# Recognition of a DUF309 protein by a helical minibinder

The target, a DUF309 domain-containing protein from a Marinimicrobia bacterium: MKLKSEILDKDDLIQEDLFLRGVKAFNERDFFEAHELWEELWSEYNLSDRIFVQGMIQAAVGFYHLFTDNLKGAKSLIQKSLNKLHNGSETIQWSKIHRNIDVEAFVKRLNICLEKLMVISDCSEFNLELVPSIVFTSKSNDG

The starting binder, 74 residues long: SEEEELAKAIAKAKKKVRNTPGKIDFNKKNYKWLKKKPQTATNKKTMAANLRRIPELKVELVRLKARLAALQAQ

This is the structural model for those sequences.
Amino acid sequence: MKLKSEILDKDDLIQEDLFLRGVKAFNERDFFEAHELWEELWSEYNLSDRIFVQGMIQAAVGFYHLFTDNLKGAKSLIQKSLNKLHNGSETIQWSKIHRNIDVEAFVKRLNICLEKLMVISDCSEFNLELVPSIVFTSKSNDG
Amino acid sequence: SEEEELAKAIAKAKKKVRNTPGKIDFNKKNYKWLKKKPQTATNKKTMAANLRRIPELKVELVRLKARLAALQAQ
């Protein structure tokens, strides 16, 4: 099934590239790069899912703080991320799959991370295996 | 207008120049922090990426400064 990819215009292709590069950076734990790519997407384009992208940015910033030994920043930004990814309550809703990623799994892992962050007193106590990877859910790989 | 589009390009280039030292700093700090953690396969992979990204970002910063200067000369 190739219909949606065949009708994308130039701006949609650029937007998709920024998002996917941000996902790649996030999964490589390059959280500053991920946040910058997604912030460019968020600030330069008229997105129908601005709140979703902002939630992704905040997740990246939260893990940036965790990986730079700032527990307060990590807790704050991951909570803000969850508020946006969990509460798409307006006229635009995220499904369990959005932008071809498994949002449900990502949100579930963010909740686990926040629960742990709320009970530790130092970033060194955090089990880094809990840090999520963003998982693609593809409907076709014949691209 | 061409003047408005140039101003947007300059602002965007300035932001990239301003942010790239932060990317370099993140990779340095993250490497140092992860070095203190158990050396799992995931942590080793991340640390290797940190070390690779630092020189790449330094080269990119030079390119971004040149791009900014070119835009400002128009």

The site on the target was largely helical. It combined a hydrophobic patch, including Phe31, Phe32, Tyr64, Phe67 and Leu128, with Arg29 and acidic residues such as Asp30, Glu33, Glu36 and Glu40. The binder laid its first helix across this surface, while its second helix approached the target's Arg29 and Asp30.

All structures, and all gains, losses and unchanged outcomes, were computed estimates rather than measurements. Each mutant was compared with its parent, the best design up to that point. Residues below belong to the binder unless assigned to the target.

## The first helix

The first mutant changed lysine 16 to alanine and leucine 34 to glutamate. Lys16 had grazed the target's Glu36 and Glu40, and Leu34 had rested against its Phe67. The takeaway was that predicted binding deteriorated sharply. No reliable pose emerged, although a carboxylate beside an aromatic patch was a plausible liability.

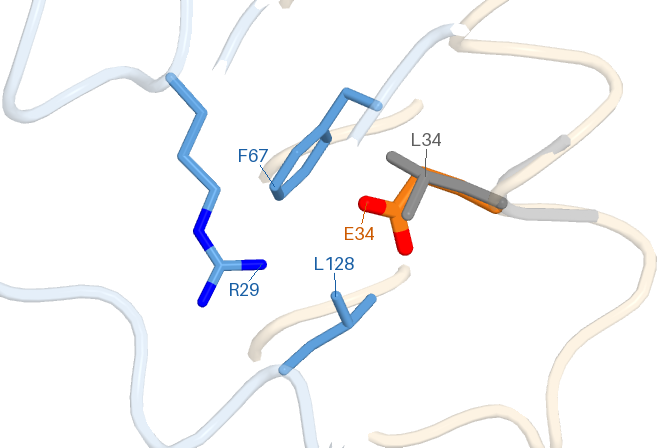
Leucine 34 to glutamate, overlaid on the parent's pose, with the old side chain gray, the new one orange, and target Arg29, Phe67 and Leu128 blue. Only one of the repeated predictions is pictured each time, with dashes for its possible hydrogen bonds; the discussion ignores those that don't recur across predictions.

The next mutant changed lysine 16 to methionine and lysine 29 to arginine. Lys16 had lain at the edge of the target's glutamates, while Lys29 had no lasting partner. The expected effect on affinity was detrimental. Met16 found no stable contact; Arg29 reached target Thr68, and Trp33 reached target Leu66. However, Lys23 stopped packing against target Glu36 and Arg53 lost its salt bridge to target Glu33, losses that may have outweighed the gains.

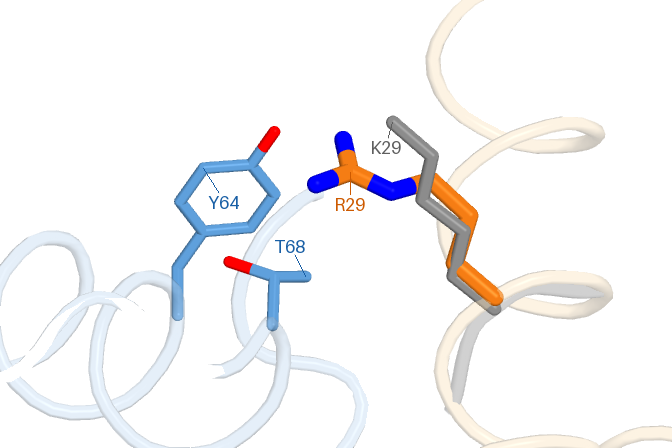
Lysine 29 to arginine, beside target Tyr64 and Thr68.

Lysine 16 to tyrosine was paired with asparagine 43 to glutamine, replacing a hydrogen-bond partner of target Arg29. This mutant was predicted to bind less avidly than the parent. Tyr16 hydrogen-bonded to target Glu40, but Gln43 merely brushed target Leu128, and Leu34 left target Phe67. The new bond apparently did not repay what was lost.

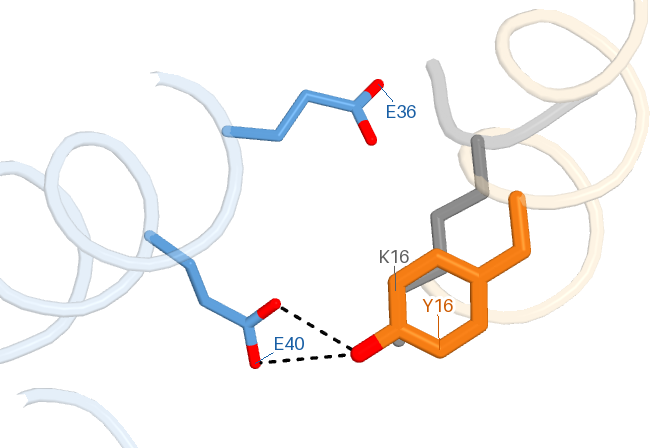
Lysine 16 to tyrosine, beside target Glu36 and Glu40.

Asparagine 27 to glutamine came with leucine 34 to phenylalanine. Asn27 had just reached target Asp30, and Leu34 had lain against target Phe67. The mutations severely compromised computed affinity. Yet Gln27 hydrogen-bonded to target Asp30, and Phe34 met target Phe67 and Leu128. Apart from Thr46 leaving target Arg29, the contacts offered little explanation.

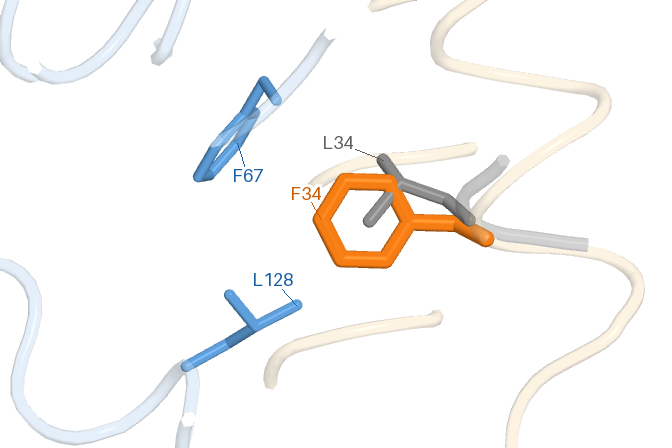
Leucine 34 to phenylalanine, with target Phe67 and Leu128.

Another mutant changed lysine 23 to tryptophan and tryptophan 33 to methionine. Lys23 had lain along the target's Phe32 and formed salt bridges with its Glu33 and Glu36; Trp33 had covered its Phe67, Cys123 and Leu128. According to the model, the pair probably impaired recognition greatly. The binder could not be placed with confidence, and losing either the charge pairing or the broad indole ring could have been responsible.

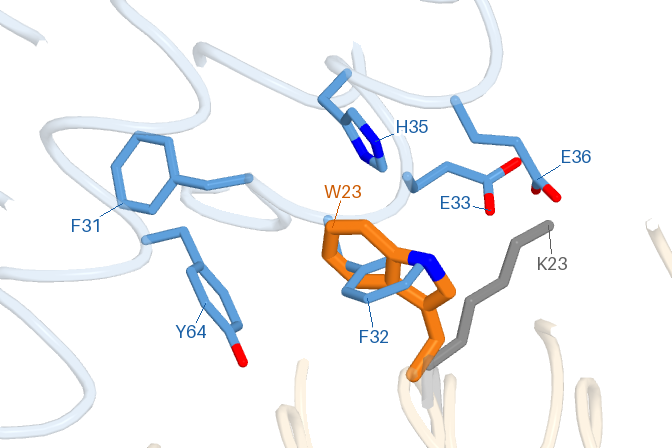
Lysine 23 to tryptophan, overlaid on the parent's pose near target Phe32, Glu33 and Glu36.

Lysine 15 to arginine, at a position skimming target Glu39, accompanied tryptophan 33 to histidine on the hydrophobic patch. The net prediction was much poorer binding. Arg15 formed a salt bridge with target Glu44 and Asn19 met target Phe32, but His33 touched only target Ser124. Phe26, Leu34 and Thr46 lost the target's Phe32, Phe67 and Arg29, respectively. The smaller, more polar imidazole probably could not cover the surface that the indole had.

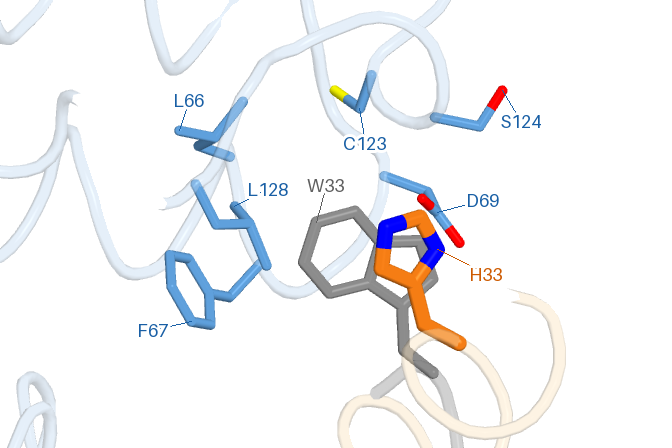
Tryptophan 33 to histidine, with target Phe67, Cys123, Ser124 and Leu128.

## The connecting loop and its flanking helices

With the starting design still the parent, lysine 37 was changed to glutamine and threonine 42 to serine. Lys37, in the loop, had hydrogen-bonded to the backbone of target Ser124 and leaned on target Leu128; Thr42 had grazed target Arg29 and Glu129. Here the takeaway was that predicted binding improved, and the mutant became the parent. Gln37 rested against target Ser124, and Ser42 hydrogen-bonded to target Arg29. Trp33 gained target Asp69, while Lys23 ceased packing against target Glu33. The serine's bond may have helped, but neither mutation was tested alone.

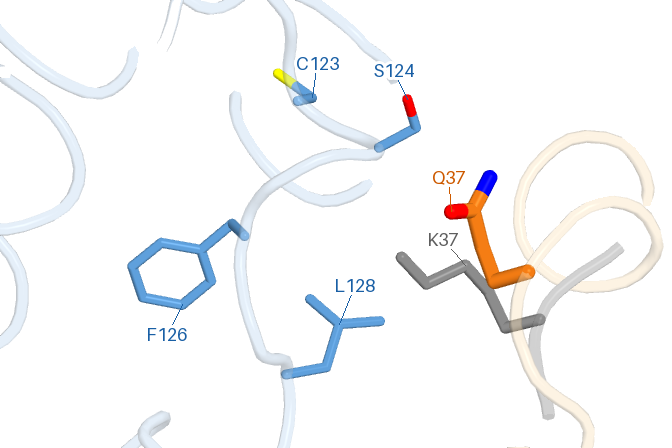
Lysine 37 to glutamine, with target Cys123, Ser124, Phe126 and Leu128.

Phenylalanine 26 to lysine was combined with threonine 40 to valine. Phe26 had nestled among target Asp30, Phe32, Tyr64 and Thr68, and Thr40 in the loop had hydrogen-bonded to target Glu129. The expected effect on affinity was strongly detrimental, and no dependable pose was found. Placing a charge among aromatic rings was probably costly, and valine also lacked the hydroxyl needed for the loop's bond.

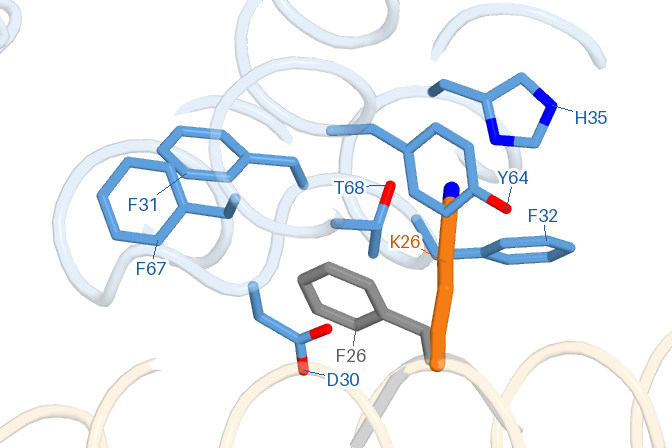
Phenylalanine 26 to lysine, overlaid on the parent's pose among target Phe31, Phe32, Tyr64 and Phe67.

Next came lysine 12 to arginine and asparagine 27 to histidine. In this parent, Lys12 had formed salt bridges with target Glu40 and Glu44, and Asn27 had no persistent partner. The mutant was predicted to bind more avidly, and both mutations were carried forward. Arg12 kept only the bridge to target Glu44, and Asn43 lost its bond to target Arg29. His27, however, lay against target Asp30 and hydrogen-bonded to it, a plausible but unproven source of the gain.

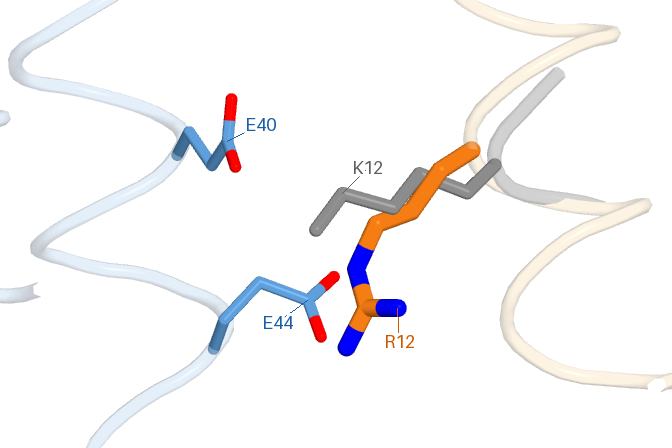
Lysine 12 to arginine, beside target Glu40 and Glu44.

## Around the target's Phe67 and Asp30

Tryptophan 33 to phenylalanine was joined by alanine 49 to arginine. Trp33 had contacted target Phe67, Cys123, Leu128 and Asp69, hydrogen-bonding to the last; Ala49, on the second helix, had made no stable contact. The mutations left computed affinity about the same, and the parent was retained. Phe33 preserved the packing without the hydrogen bond, and Arg49 formed salt bridges with target Glu28 and Asp30. Lys29 also met target Thr68, and Asn43 regained target Arg29. A phenyl ring seemed adequate at position 33, although these gains might have masked a cost.

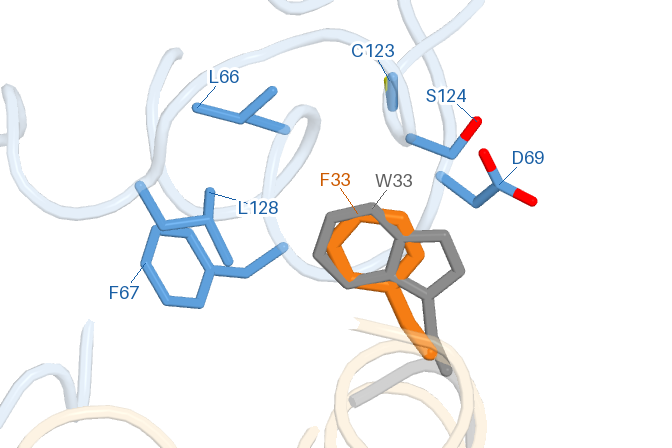
Tryptophan 33 to phenylalanine, with target Phe67, Asp69, Cys123 and Leu128.

The following mutant changed lysine 15 to leucine and asparagine 30 to lysine. Lys15 had brushed target Ser43, while Asn30 had lain against target Phe67 and hydrogen-bonded to its backbone. In the model, recognition was probably much impaired. Leu15 had no firm partner, and Lys30, still touching target Phe67, bonded instead to the backbone of target Arg29. Trp33 exchanged its contacts with target Asp69 for a backbone bond to target Cys123, suggesting that the long lysine had unsettled its neighbours.

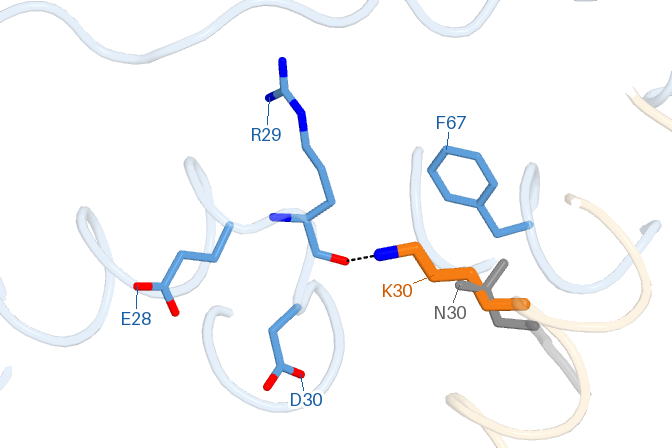
Asparagine 30 to lysine, with target Glu28, Arg29, Asp30 and Phe67.

Tryptophan 33 to leucine and arginine 53 to tyrosine replaced, respectively, the ring on the hydrophobic patch and a salt-bridge partner of target Asp30. The overall prediction was far poorer binding. Leu33 kept target Phe67 and Cys123 but missed Asp69 and Leu128, and Tyr53 scarcely reached target Glu28 and Asp30. New contacts from Lys29 and Gln37 apparently could not offset the reduced coverage and lost charge.

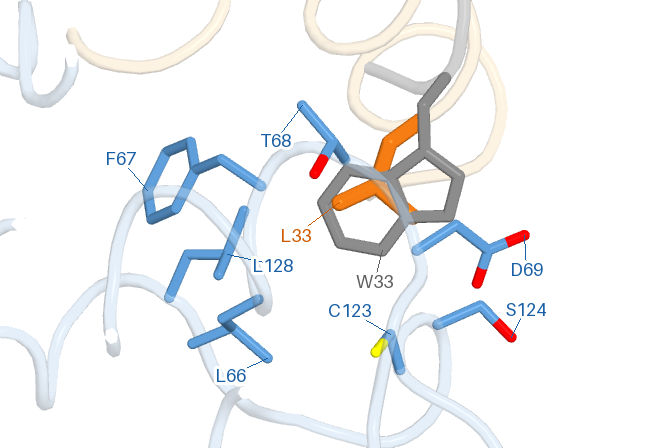
Tryptophan 33 to leucine, with target Phe67, Asp69, Cys123 and Leu128.

Asparagine 30 to serine was then paired with alanine 49 to arginine. Asn30 had held the backbone of target Phe67, whereas Ala49 had been unengaged. The upshot was improved predicted binding, and this mutant became the parent. Ser30 only grazed target Phe67, while Arg49 formed salt bridges with target Glu28 and Asp30. Lys29, Trp33 and Gln37 gained the target's Thr68, Leu66 and Leu128, respectively, though Trp33 lost its hydrogen bond to target Asp69. The smaller serine may have let the helix settle, but its share could not be separated from the arginine's.

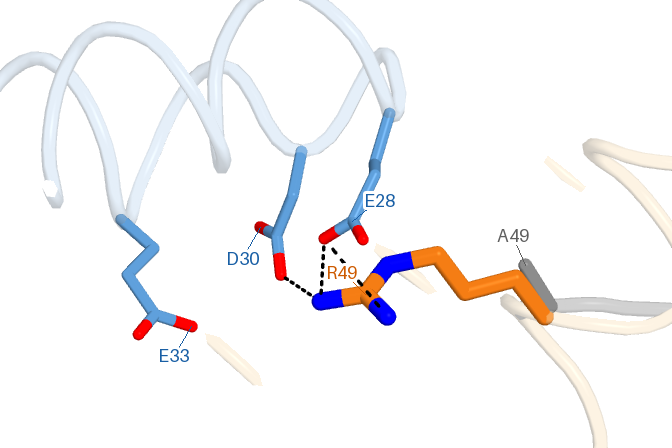
Alanine 49 to arginine, facing target Glu28, Asp30 and Glu33.

## The acidic rim and the surface around the target's Phe32

Glycine 22 to phenylalanine accompanied arginine 49 to tyrosine. Gly22 had skimmed target Phe32, and Arg49 had paired with target Glu28 and Asp30. No appreciable effect on affinity was expected. Phe22 lay against target Phe32, and Tyr49 contacted both acids, hydrogen-bonding to target Asp30. These contacts may have substituted for the salt bridges, or the bridges may have contributed little.

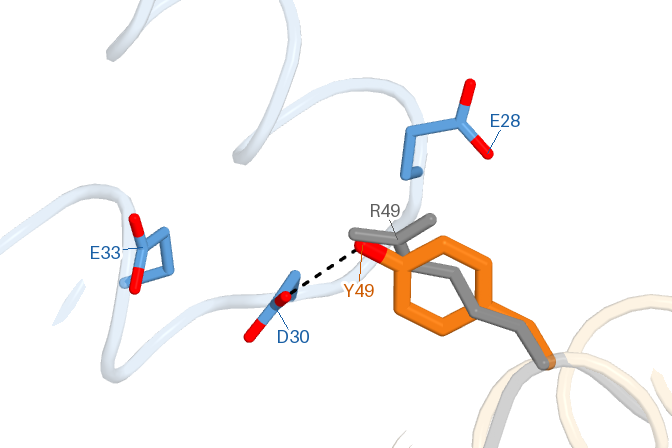
Arginine 49 to tyrosine, facing target Glu28, Asp30 and Glu33.

Serine 42 to asparagine came with arginine 49 to glutamate, reversing the charge opposite the same acids. Ser42 had by now only glancing contact with target Arg29 and Glu129. The mutant was predicted to bind about as well as the parent. Asn42 hydrogen-bonded to target Glu129, and Glu49 had no lasting partner. Unless the new bond compensated, the salt bridges of Arg49 were worth less than they appeared.

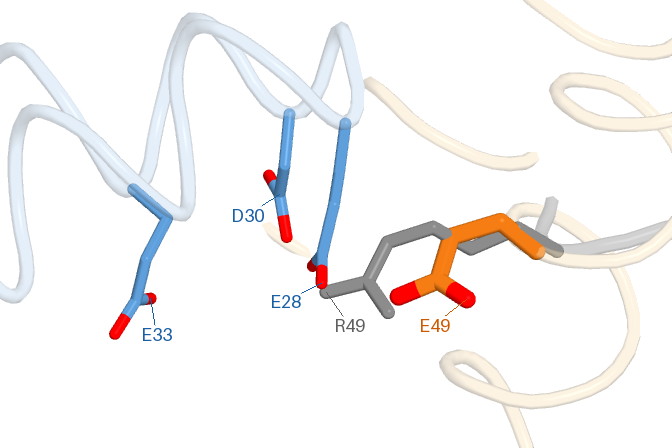
Arginine 49 to glutamate, with target Glu28, Asp30 and Glu33.

Glycine 22 to serine and arginine 49 to leucine again altered the residues facing target Phe32 and the acidic rim. The mutations essentially spared modelled affinity. Ser22 met target Phe32, and Leu49 rested against target Glu28 and Asp30. This supported the inference that position 49 did not require a positive charge.

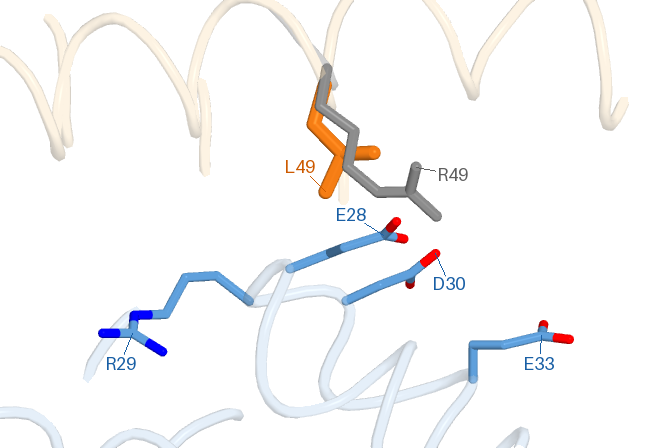
Arginine 49 to leucine, with target Glu28, Arg29, Asp30 and Glu33.

Glycine 22 to leucine, beside target Phe32, was combined with lysine 29 to threonine, where the lysine had leaned on target Thr68. By the model's account, recognition probably remained intact, and the parent again stood. Leu22 packed against target Phe32 and Thr29 kept target Thr68, so neither site seemed demanding about side-chain size.

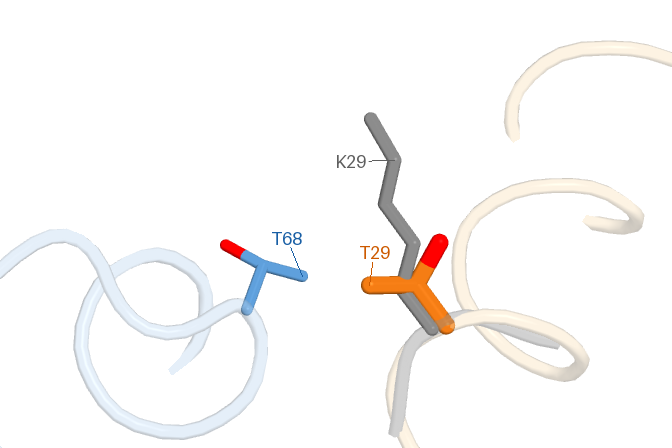
Lysine 29 to threonine, beside target Thr68.

Phenylalanine 26 to proline came with threonine 46 to serine. Phe26 had sat among target Asp30, Phe31, Phe32, Tyr64, Phe67 and Thr68, and Thr46 against target Arg29. The bottom line was much poorer predicted binding. Ser46 kept its partner, but Pro26 reached only target Phe32 and Tyr64. Asn19 lost its bond to target Glu36, although Lys23 gained packing there. Proline probably both underfilled the pocket and distorted the helix.

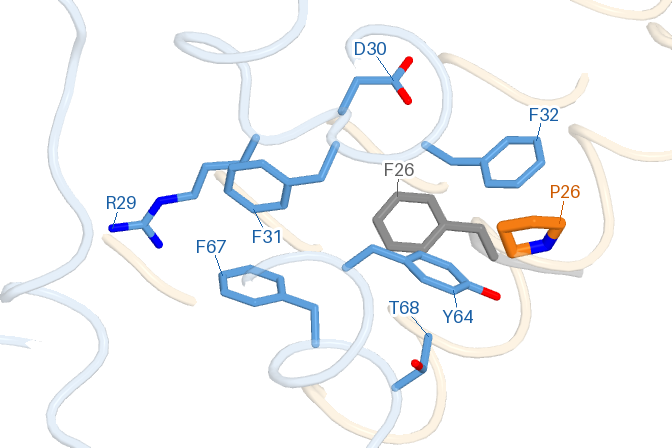
Phenylalanine 26 to proline, among target Phe31, Phe32, Tyr64 and Phe67.

Lysine 15 to glutamine was paired with phenylalanine 26 to leucine. Lys15 had grazed target Glu39 and Ser43, and Phe26 had occupied the aromatic pocket. The takeaway was a steep decline in predicted binding. Gln15 made no stable contact, Leu26 touched only target Phe32, and Trp33 and Gln37 lost target Leu66 and Leu128, respectively, despite some new contacts elsewhere. Since leucine is hydrophobic and suits a helix, the pocket probably required the ring's size and shape.

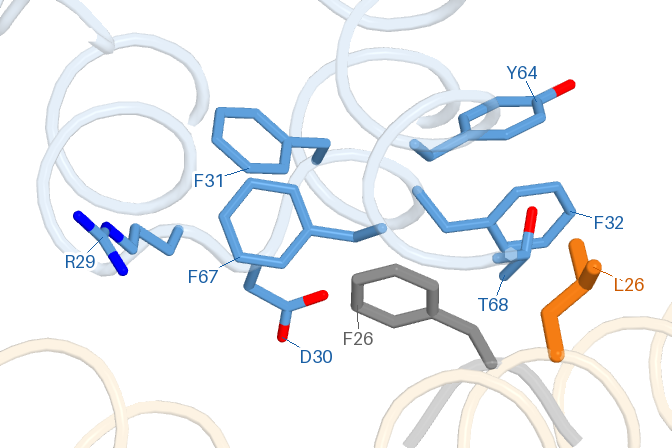
Phenylalanine 26 to leucine, among target Phe31, Phe32, Tyr64 and Phe67.

## The interface as a whole

The best design overall: SEEEELAKAIARAKKKVRNTPGKIDFHKKSYKWLKKQPQTASNKKTMARNLRRIPELKVELVRLKARLAALQAQ

It carried lysine 12 to arginine, asparagine 27 to histidine, asparagine 30 to serine, lysine 37 to glutamine, threonine 42 to serine and alanine 49 to arginine. Its interface was confidently modelled, and it was predicted to bind far better than the starting design. Arg12, His27, Ser30 and Ser42 were not among its steady contacts, so direct interactions explained the improvement only in part.

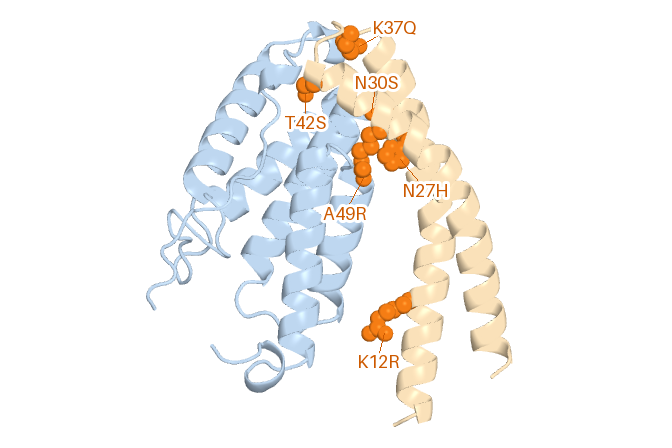
The final complex, with the target pale blue, the binder pale orange and the side chains that differ from the start as orange spheres.

The predictions favored, above all, aromatic rings on the target's hydrophobic patch: phenylalanine at binder position 26, and tryptophan, or possibly phenylalanine, at 33. They also supported keeping Leu34 against target Phe67, and Lys23 and Arg53 opposite the target's acids, although each was changed only alongside another residue at the interface. Around this core they favored polar side chains: histidine at 27, a small serine at 30, glutamine at 37 and serine at 42, with arginine at 12. Asn19, Thr40 and Asn43 supplied hydrogen bonds, while positions 22 and 49 accepted varied chemistry.

The predictions disfavored mutants that removed the ring at 26, put histidine or a nonaromatic residue at 33, made 34 acidic or bulkier, or placed lysine at 30. Added contacts at the rim did not rescue those that disturbed the aromatic core.